# Editing a minibinder against a hemerythrin-like protein

The binder covers a mostly helical surface where glutamates lie among nonpolar side chains. This surface belongs to the target, a hemerythrin-like domain-containing protein from Burkholderiales.

Target sequence: MTHIPKWSPSLSVHNAVLDEQHIMLIEIVNELLGTLRETPWHPEHAVNLLEEILGLSRRHDALEEQLLDSHNCPTLEQHRAIHRRVEGELQQWLARTQEGLFDKVGLARYLEHFMGHHLAETDMPVKGYLHG

Starting minibinder, 77 residues: MSSSSSEESQRVLFLAELLKRMLYRRRRGRSGSVRRVRRFFKEIIRKSSPSIIQPLAEYIESLGDPDLREIYEEIVR

Structure prediction before any mutation:
Amino acid sequence: MTHIPKWSPSLSVHNAVLDEQHIMLIEIVNELLGTLRETPWHPEHAVNLLEEILGLSRRHDALEEQLLDSHNCPTLEQHRAIHRRVEGELQQWLARTQEGLFDKVGLARYLEHFMGHHLAETDMPVKGYLHG
Amino acid sequence: MSSSSSEESQRVLFLAELLKRMLYRRRRGRSGSVRRVRRFFKEIIRKSSPSIIQPLAEYIESLGDPDLREIYEEIVR
């Protein structure tokens, strides 16, 4: 069984747009994990899915930061720093995959960690500042 | 940065993004993936105020992509 969180109401940050973005992000990550297990392997599909993950993450993070700022979240700058680090990590994985330096096991472990940490460790602690 | 803080405006943008993902996946022959995104799109529409339909249609039209408009019309018909 591939280990990434399933969406459930317990993961809600009580903002419908952010929740919908989380649901879509989980779906894309699951699709990429599936692609990494395919035979034959399809590197161009993996690149496209990583591009989708990075693009959605940037839009999601920008909206989160806007909401945290407008609600005067005291840990906003810590949250921004986490977002920039994770976006940089995703960009690095994208670049490696585009260059043909394929570490499928490492990427799969990263993606599982990425989704789990994003939901549980990054967004849930500040959900009181994300209400829509 | 944000000229609109409206949840409805952000939903319009997100729904348009889902249509673009469906179009991209359809062009690559991934129909099962398209069906899943379509179901999610419809669920968001069902949960939204009916007032979202006009701004969404206007935004889709403003993008000027006939394939995007076609997939939108397939879903809402």

All structures and binding effects here are model predictions, and experiments might show otherwise. Each design edits the template, the best binder so far, and is compared with it.

## Design 1: Arg11 to Lys

Problem: What is the likely effect of Arg11 to Lys?

Solution: Likely a loss in binding. In binder helix 1, Arg11 forms a salt bridge with target Glu20. Lysine keeps the charge, so arginine's reach may matter, but the variant cannot be placed reliably enough to tell. Arg11 stays.

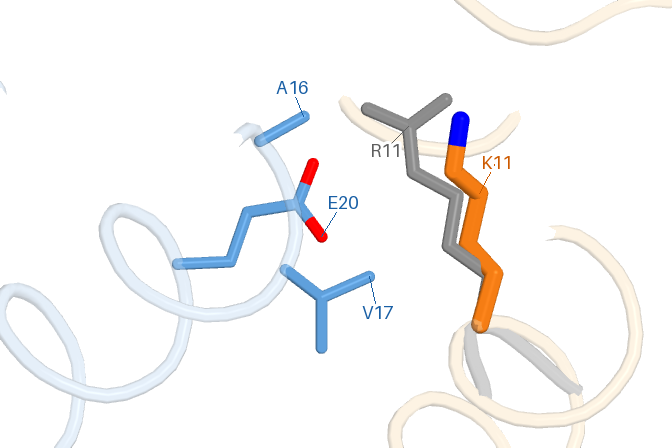
Arg11 to Lys, overlaid on the earlier pose near target Ala16, Val17 and Glu20, with the old side chain gray, the new orange and target residues blue. Dashes in these pictures mark polar contacts in a single prediction; some don't hold up in repeat predictions, and the text doesn't count them.

## Design 2: Phe14 to Trp

Problem: Will the target be bound less tightly after Phe14 to Trp?

Solution: No, far more tightly, the model predicts. Phe14, in helix 1, rests against target Glu20, Gln21 and Met24. Tryptophan keeps these, reaches target Val17 and Leu56, and hydrogen-bonds to Glu20. Its larger ring and NH group appear to suit a nonpolar patch with an acidic edge, although binder Leu18 loses contact with target Met24. This becomes the template.

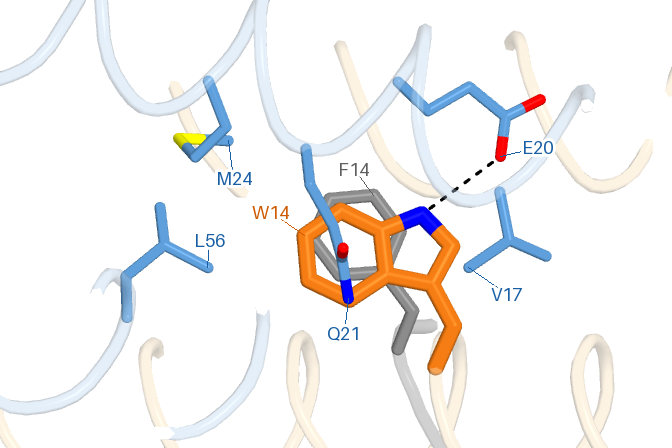
Phe14 to Trp, with target Val17, Glu20, Gln21, Met24 and Leu56.

## Design 3: Met1 to Ser, Glu74 to Arg

Problem: Do these edits give the target a stronger partner than the template?

Solution: No, a far weaker one is predicted. Neither loop residue Met1 nor Glu74 in helix 4 touches the target consistently, and the variant's placement is uncertain, so contacts do not explain the loss. Both edits are dropped.

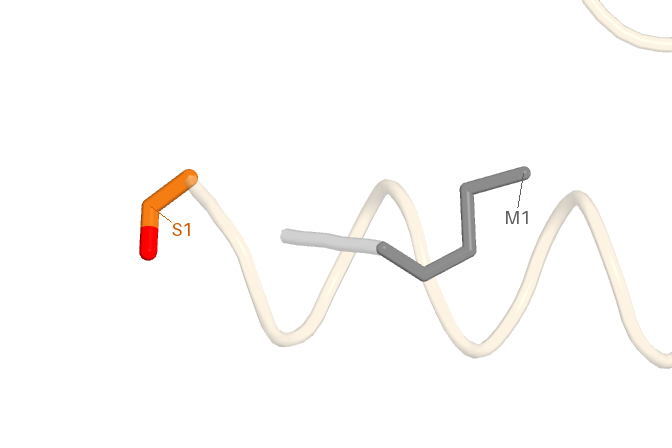
Met1 to Ser, overlaid on the earlier pose, with no target residue nearby.

## Design 4: Val37 to His, Glu43 to Lys, Asp65 to Asn

Problem: What are these edits likely to do?

Solution: They likely improve binding. In helix 2, Val37 only grazes target Met24, whereas histidine lies against Met24, Ile28 and Glu52 and hydrogen-bonds to that glutamate. Lys43 replaces an unengaged acid and pairs with target Glu20, which loses its polar links to binder Arg11 and Trp14. Loop position 65 remains uninvolved. Either helix edit could plausibly help, but neither is isolated. All three carry forward.

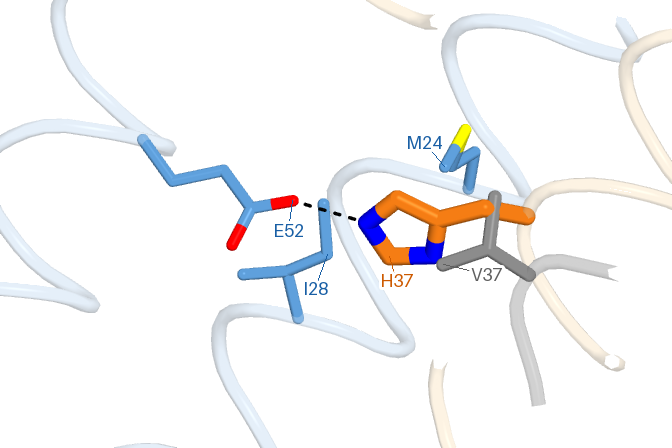
Val37 to His, with target Met24, Ile28 and Glu52.

## Design 5: Ser6 to Gln, Glu7 to Gln, Arg25 to Asn, Arg30 to Lys

Problem: Will these edits loosen the hold on the target?

Solution: No, tighter binding is expected. The binder shifts, and in helix 1, position 6 trades packing against target Gln66 for glancing contacts. Position 7 moves from target Leu67 to a hydrogen bond with the Gly132 backbone, while position 25 gives up salt bridges to target Glu31 and Glu52. Loop residue Lys30 settles against target Asn48, which arginine only brushes, and binder Arg28 engages target Asn48 and Glu51. No edit can be credited alone, and all four are kept.

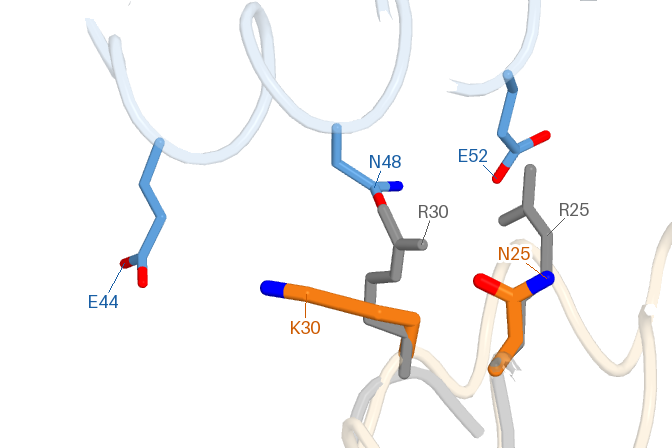
Arg25 to Asn and Arg30 to Lys near target Glu44, Asn48 and Glu52, with the old binder overlaid on the new pose.

## Design 6: Lys30 to Arg, Arg39 to Glu

Problem: Does this pair make the binder a stronger partner?

Solution: No, a much weaker one in the model. The binder shifts, position 30 leaves target Asn48, and position 39 in helix 2 loses its salt bridge to target Glu27. An acid facing an acid may be costly, though the edits are not separated. The template stands.

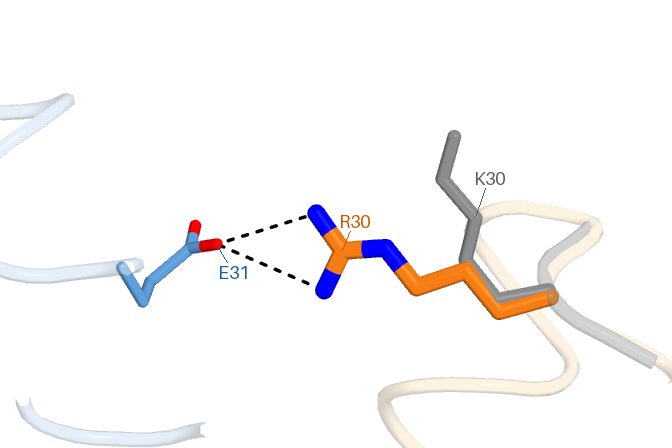
Lys30 to Arg near target Glu31, with the old binder overlaid on the new pose.

## Design 7: Arg39 to His

Problem: What is the likely effect of Arg39 to His?

Solution: Likely a large loss in binding. Histidine, shorter and mostly neutral, loses the bridge to target Glu27 and finds no steady replacement. Together with Design 6, this suggests that the charge pair matters. Arg39 stays.

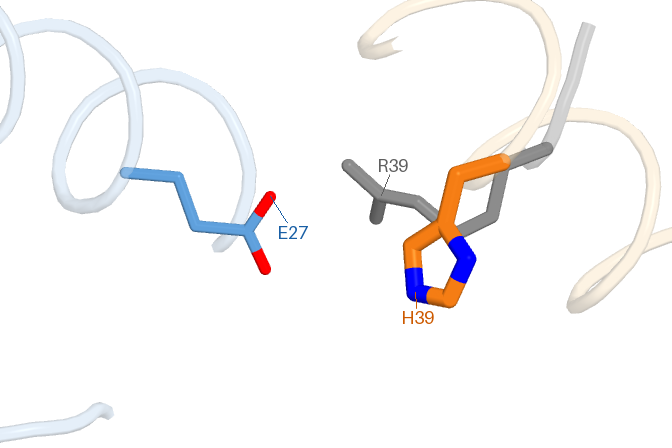
Arg39 to His, with target Glu27.

## Design 8: Ser2 to Pro, Trp14 to Phe

Problem: Will the target be bound less tightly after these edits?

Solution: Yes, weaker binding is predicted. In a shifted pose, loop position 2 moves from brushing the target's tail to meeting its Ser70. Position 14 exchanges target Val17 for Glu20, and binder Arg28 loses its polar contacts. The smaller ring is a likely contributor, given Design 2. Neither edit is kept.

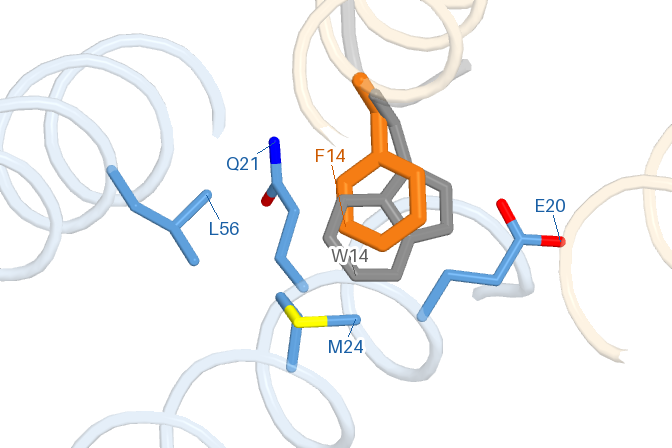
Trp14 to Phe near target Glu20, Gln21, Met24 and Leu56, with the old binder overlaid on the new pose.

## Design 9: Arg28 to Tyr, Lys30 to Tyr, Ser33 to Lys, Arg36 to Asn

Problem: Does this set give the target a stronger partner?

Solution: No, a far weaker one is expected. In the template, these positions together contact target Ile28, Glu31, Asn48, Glu51 and Glu52. Removing two arginines from this acidic region may be responsible, but the variant has no dependable placement to confirm it. All four edits are dropped.

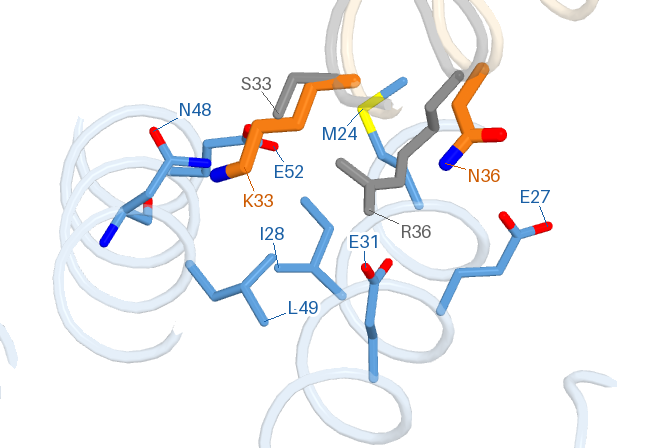
Arg36 to Asn and Ser33 to Lys, overlaid on the earlier pose near target Ile28, Glu31, Asn48 and Glu52.

## Design 10: Glu17 to Asp, Lys30 to Tyr

Problem: What is the likely effect of this pair?

Solution: Likely a gain in binding. Asp17, in helix 1, preserves the salt bridge to target Arg59, and Tyr30 preserves packing against target Asn48. Binder Asn25 and His37 gain hydrogen bonds to target Asn48 and Glu52 respectively, while binder Arg28 loses its polar links. The edited residues keep their partners, so the cause is unclear. Both edits enter the template.

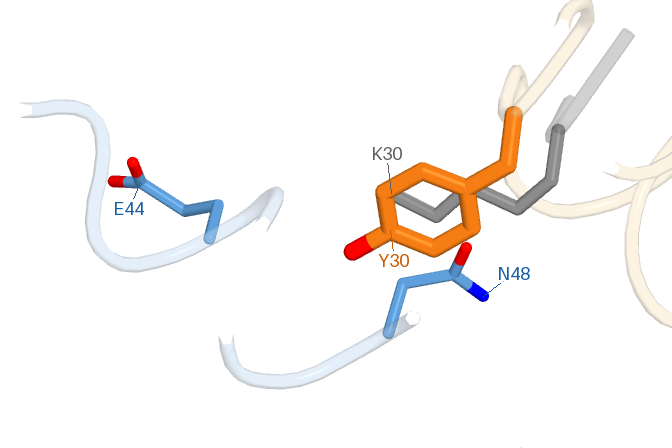
Lys30 to Tyr, with target Glu44 and Asn48.

## Design 11: Leu23 to Val

Problem: Will Leu23 to Val loosen binding?

Solution: No, predicted binding is about equally tight. Neither side chain at this helix 1 position contacts the target steadily. Leu23 stays.

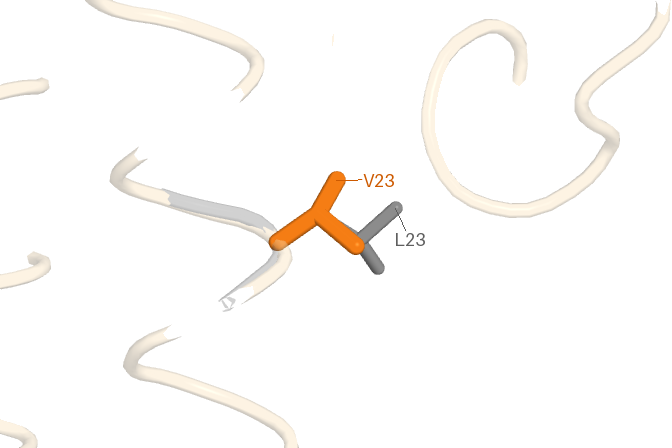
Leu23 to Val, with no target residue nearby.

## Design 12: Arg21 to Phe

Problem: Does Arg21 to Phe make a stronger partner?

Solution: No, the model predicts a far weaker one. Arg21, in helix 1, bridges to target Glu52 while lying beside the target's positive Arg59. Phenylalanine removes that like-charge pairing and touches target Gly55 and Arg59, but the bridge disappears, as do binder Asn25's hydrogen bonds. These polar links seem to outweigh any repulsion. Arg21 stays.

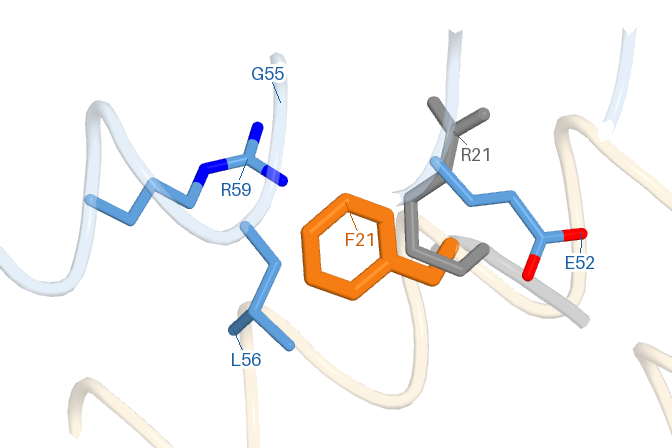
Arg21 to Phe, with target Glu52, Gly55, Leu56 and Arg59.

## Design 13: Leu13 to Asp

Problem: What is Leu13 to Asp likely to do?

Solution: Likely no real change in binding. Neither residue at this helix 1 position engages the target, which may be why the charge is tolerated. Leu13 stays.

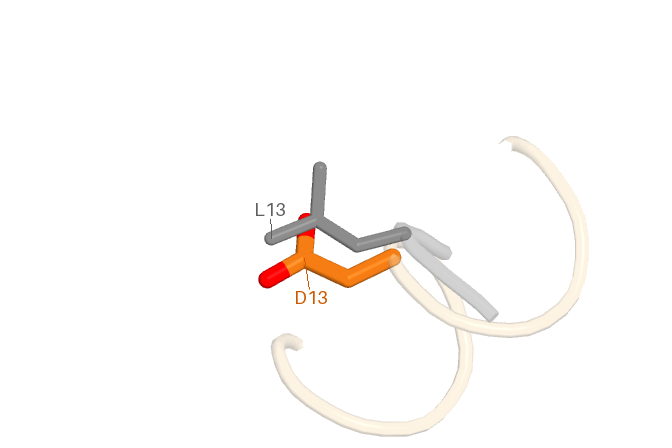
Leu13 to Asp, with no target residue nearby.

## Design 14: Trp14 to Leu, Arg21 to Trp, Tyr30 to Asp, Arg39 to Gln

Problem: Will the target be held less tightly after these edits?

Solution: Yes, far less tightly in the prediction. Leu14 retains only target Met24 from tryptophan's broad patch. Trp21 touches target Leu56 but forfeits the Glu52 bridge, and Gln39 loses target Glu27. Asp30 swaps packing for a hydrogen bond to target Asn48. Several losses probably add up, and the template stands.

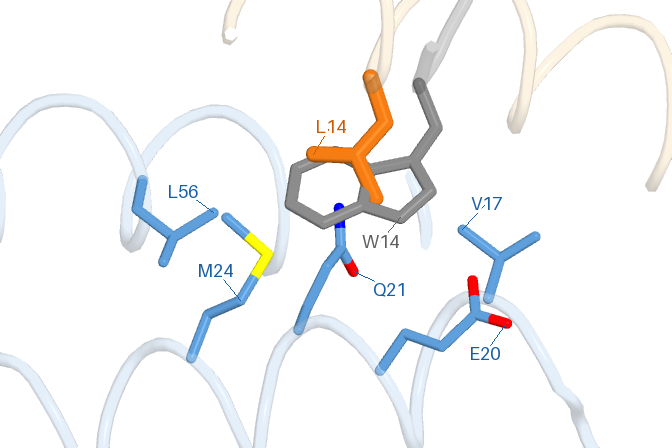
Trp14 to Leu, with target Val17, Glu20, Gln21, Met24 and Leu56.

## Design 15: Leu18 to Glu

Problem: Does Leu18 to Glu give the target a stronger partner?

Solution: No, a weaker one is expected. Leu18, in helix 1, sits against target Met24. Glutamate pairs with target Arg59 instead, while binder Asp17 and Arg21 lose their salt bridges. The new pair apparently fails to repay the lost packing and bridges. Leu18 stays.

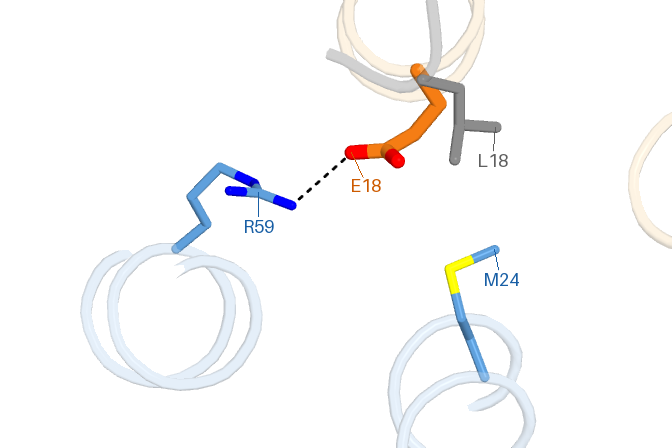
Leu18 to Glu, with target Met24 and Arg59.

## Design 16: Ser9 to Arg, Arg69 to Lys

Problem: What is the likely effect of these edits?

Solution: Binding is likely about the same. Positions 9, in helix 1, and 69, in helix 4, make no lasting target contact before or after, so the added charge seems to find no partner. Neither edit is kept.

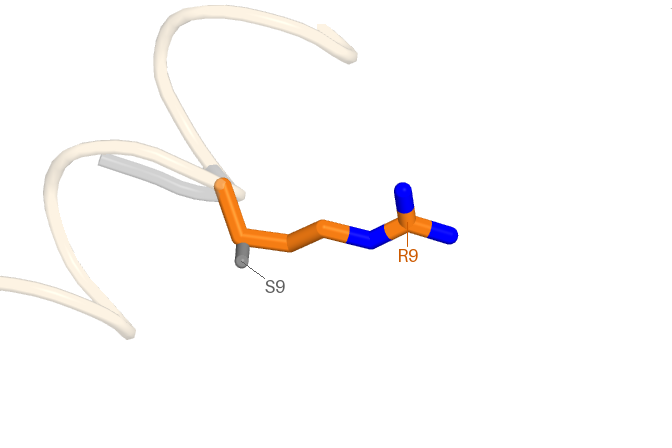
Ser9 to Arg, with no target residue nearby.

## Design 17: Arg21 to Leu

Problem: Will binding be less tight after Arg21 to Leu?

Solution: Yes, according to the model. Leucine merely brushes target Arg59 and cannot bridge to Glu52. Binder Ser33 and Arg36 pick up that glutamate, as they do with phenylalanine here, but apparently cannot compensate. Arg21 stays.

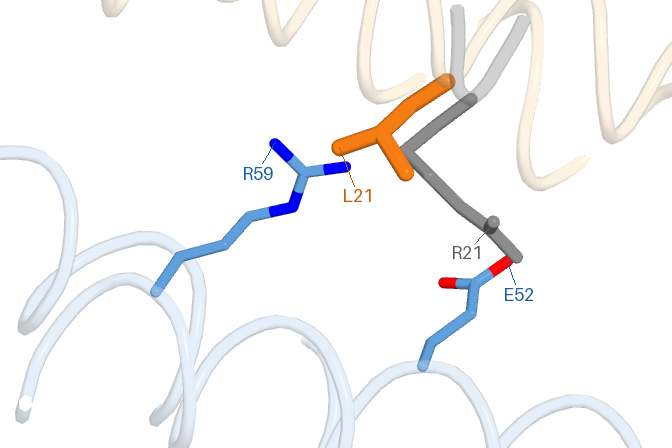
Arg21 to Leu, with target Glu52 and Arg59.

## Design 18: Arg36 to Lys

Problem: Does Arg36 to Lys make a stronger partner than the template?

Solution: No, a weaker one is predicted. At this helix 2 position, lysine keeps the bridge to target Glu31 and the contact with Ile28, but trades Glu27 for Met24. Arginine's broad, flat tip may fit better, though such similar contacts explain little. Arg36 stays.

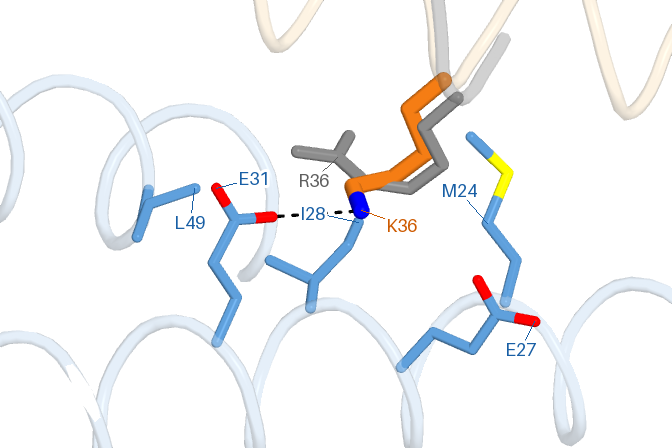
Arg36 to Lys, with target Met24, Glu27, Ile28, Glu31 and Leu49.

## What this target wants from a binder

Design 10 is the best overall, with a confidently modelled interface and far better predicted binding than the start. It carries Gln6, Gln7, Trp14, Asp17, Asn25, Tyr30, His37, Lys43 and Asn65.

Final sequence: MSSSSQQESQRVLWLADLLKRMLYNRRRGYSGSVRRHRRFFKKIIRKSSPSIIQPLAEYIESLGNPDLREIYEEIVR

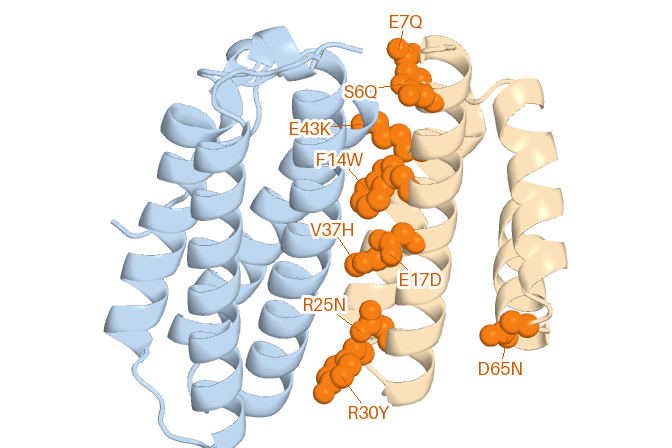
The final complex, with the target pale blue, the binder pale orange and side chains changed from the start as orange spheres.

The predictions favor nonpolar packing around target Met24, supplied by binder Trp14, Leu18 and the untested Phe40. Position 14 does best with a large ring that can also donate a hydrogen bond. Around this center, they favor arginines at binder positions 11, 21, 36 and 39, facing target Glu20, Glu52, Glu31 and Glu27 respectively. Binder Asp17 answers target Arg59, and binder Asn25, Tyr30 and His37 meet the region of target Asn48 and Glu52, though these four are supported only by grouped edits.

The predictions argue against shrinking Trp14, putting an acid at 18, making 21 nonpolar or removing the positive charge at 39. Even lysine falls short of arginine at 11 and 36. Positions without target contacts often tolerate edits, but Design 3 suggests that this cannot be assumed.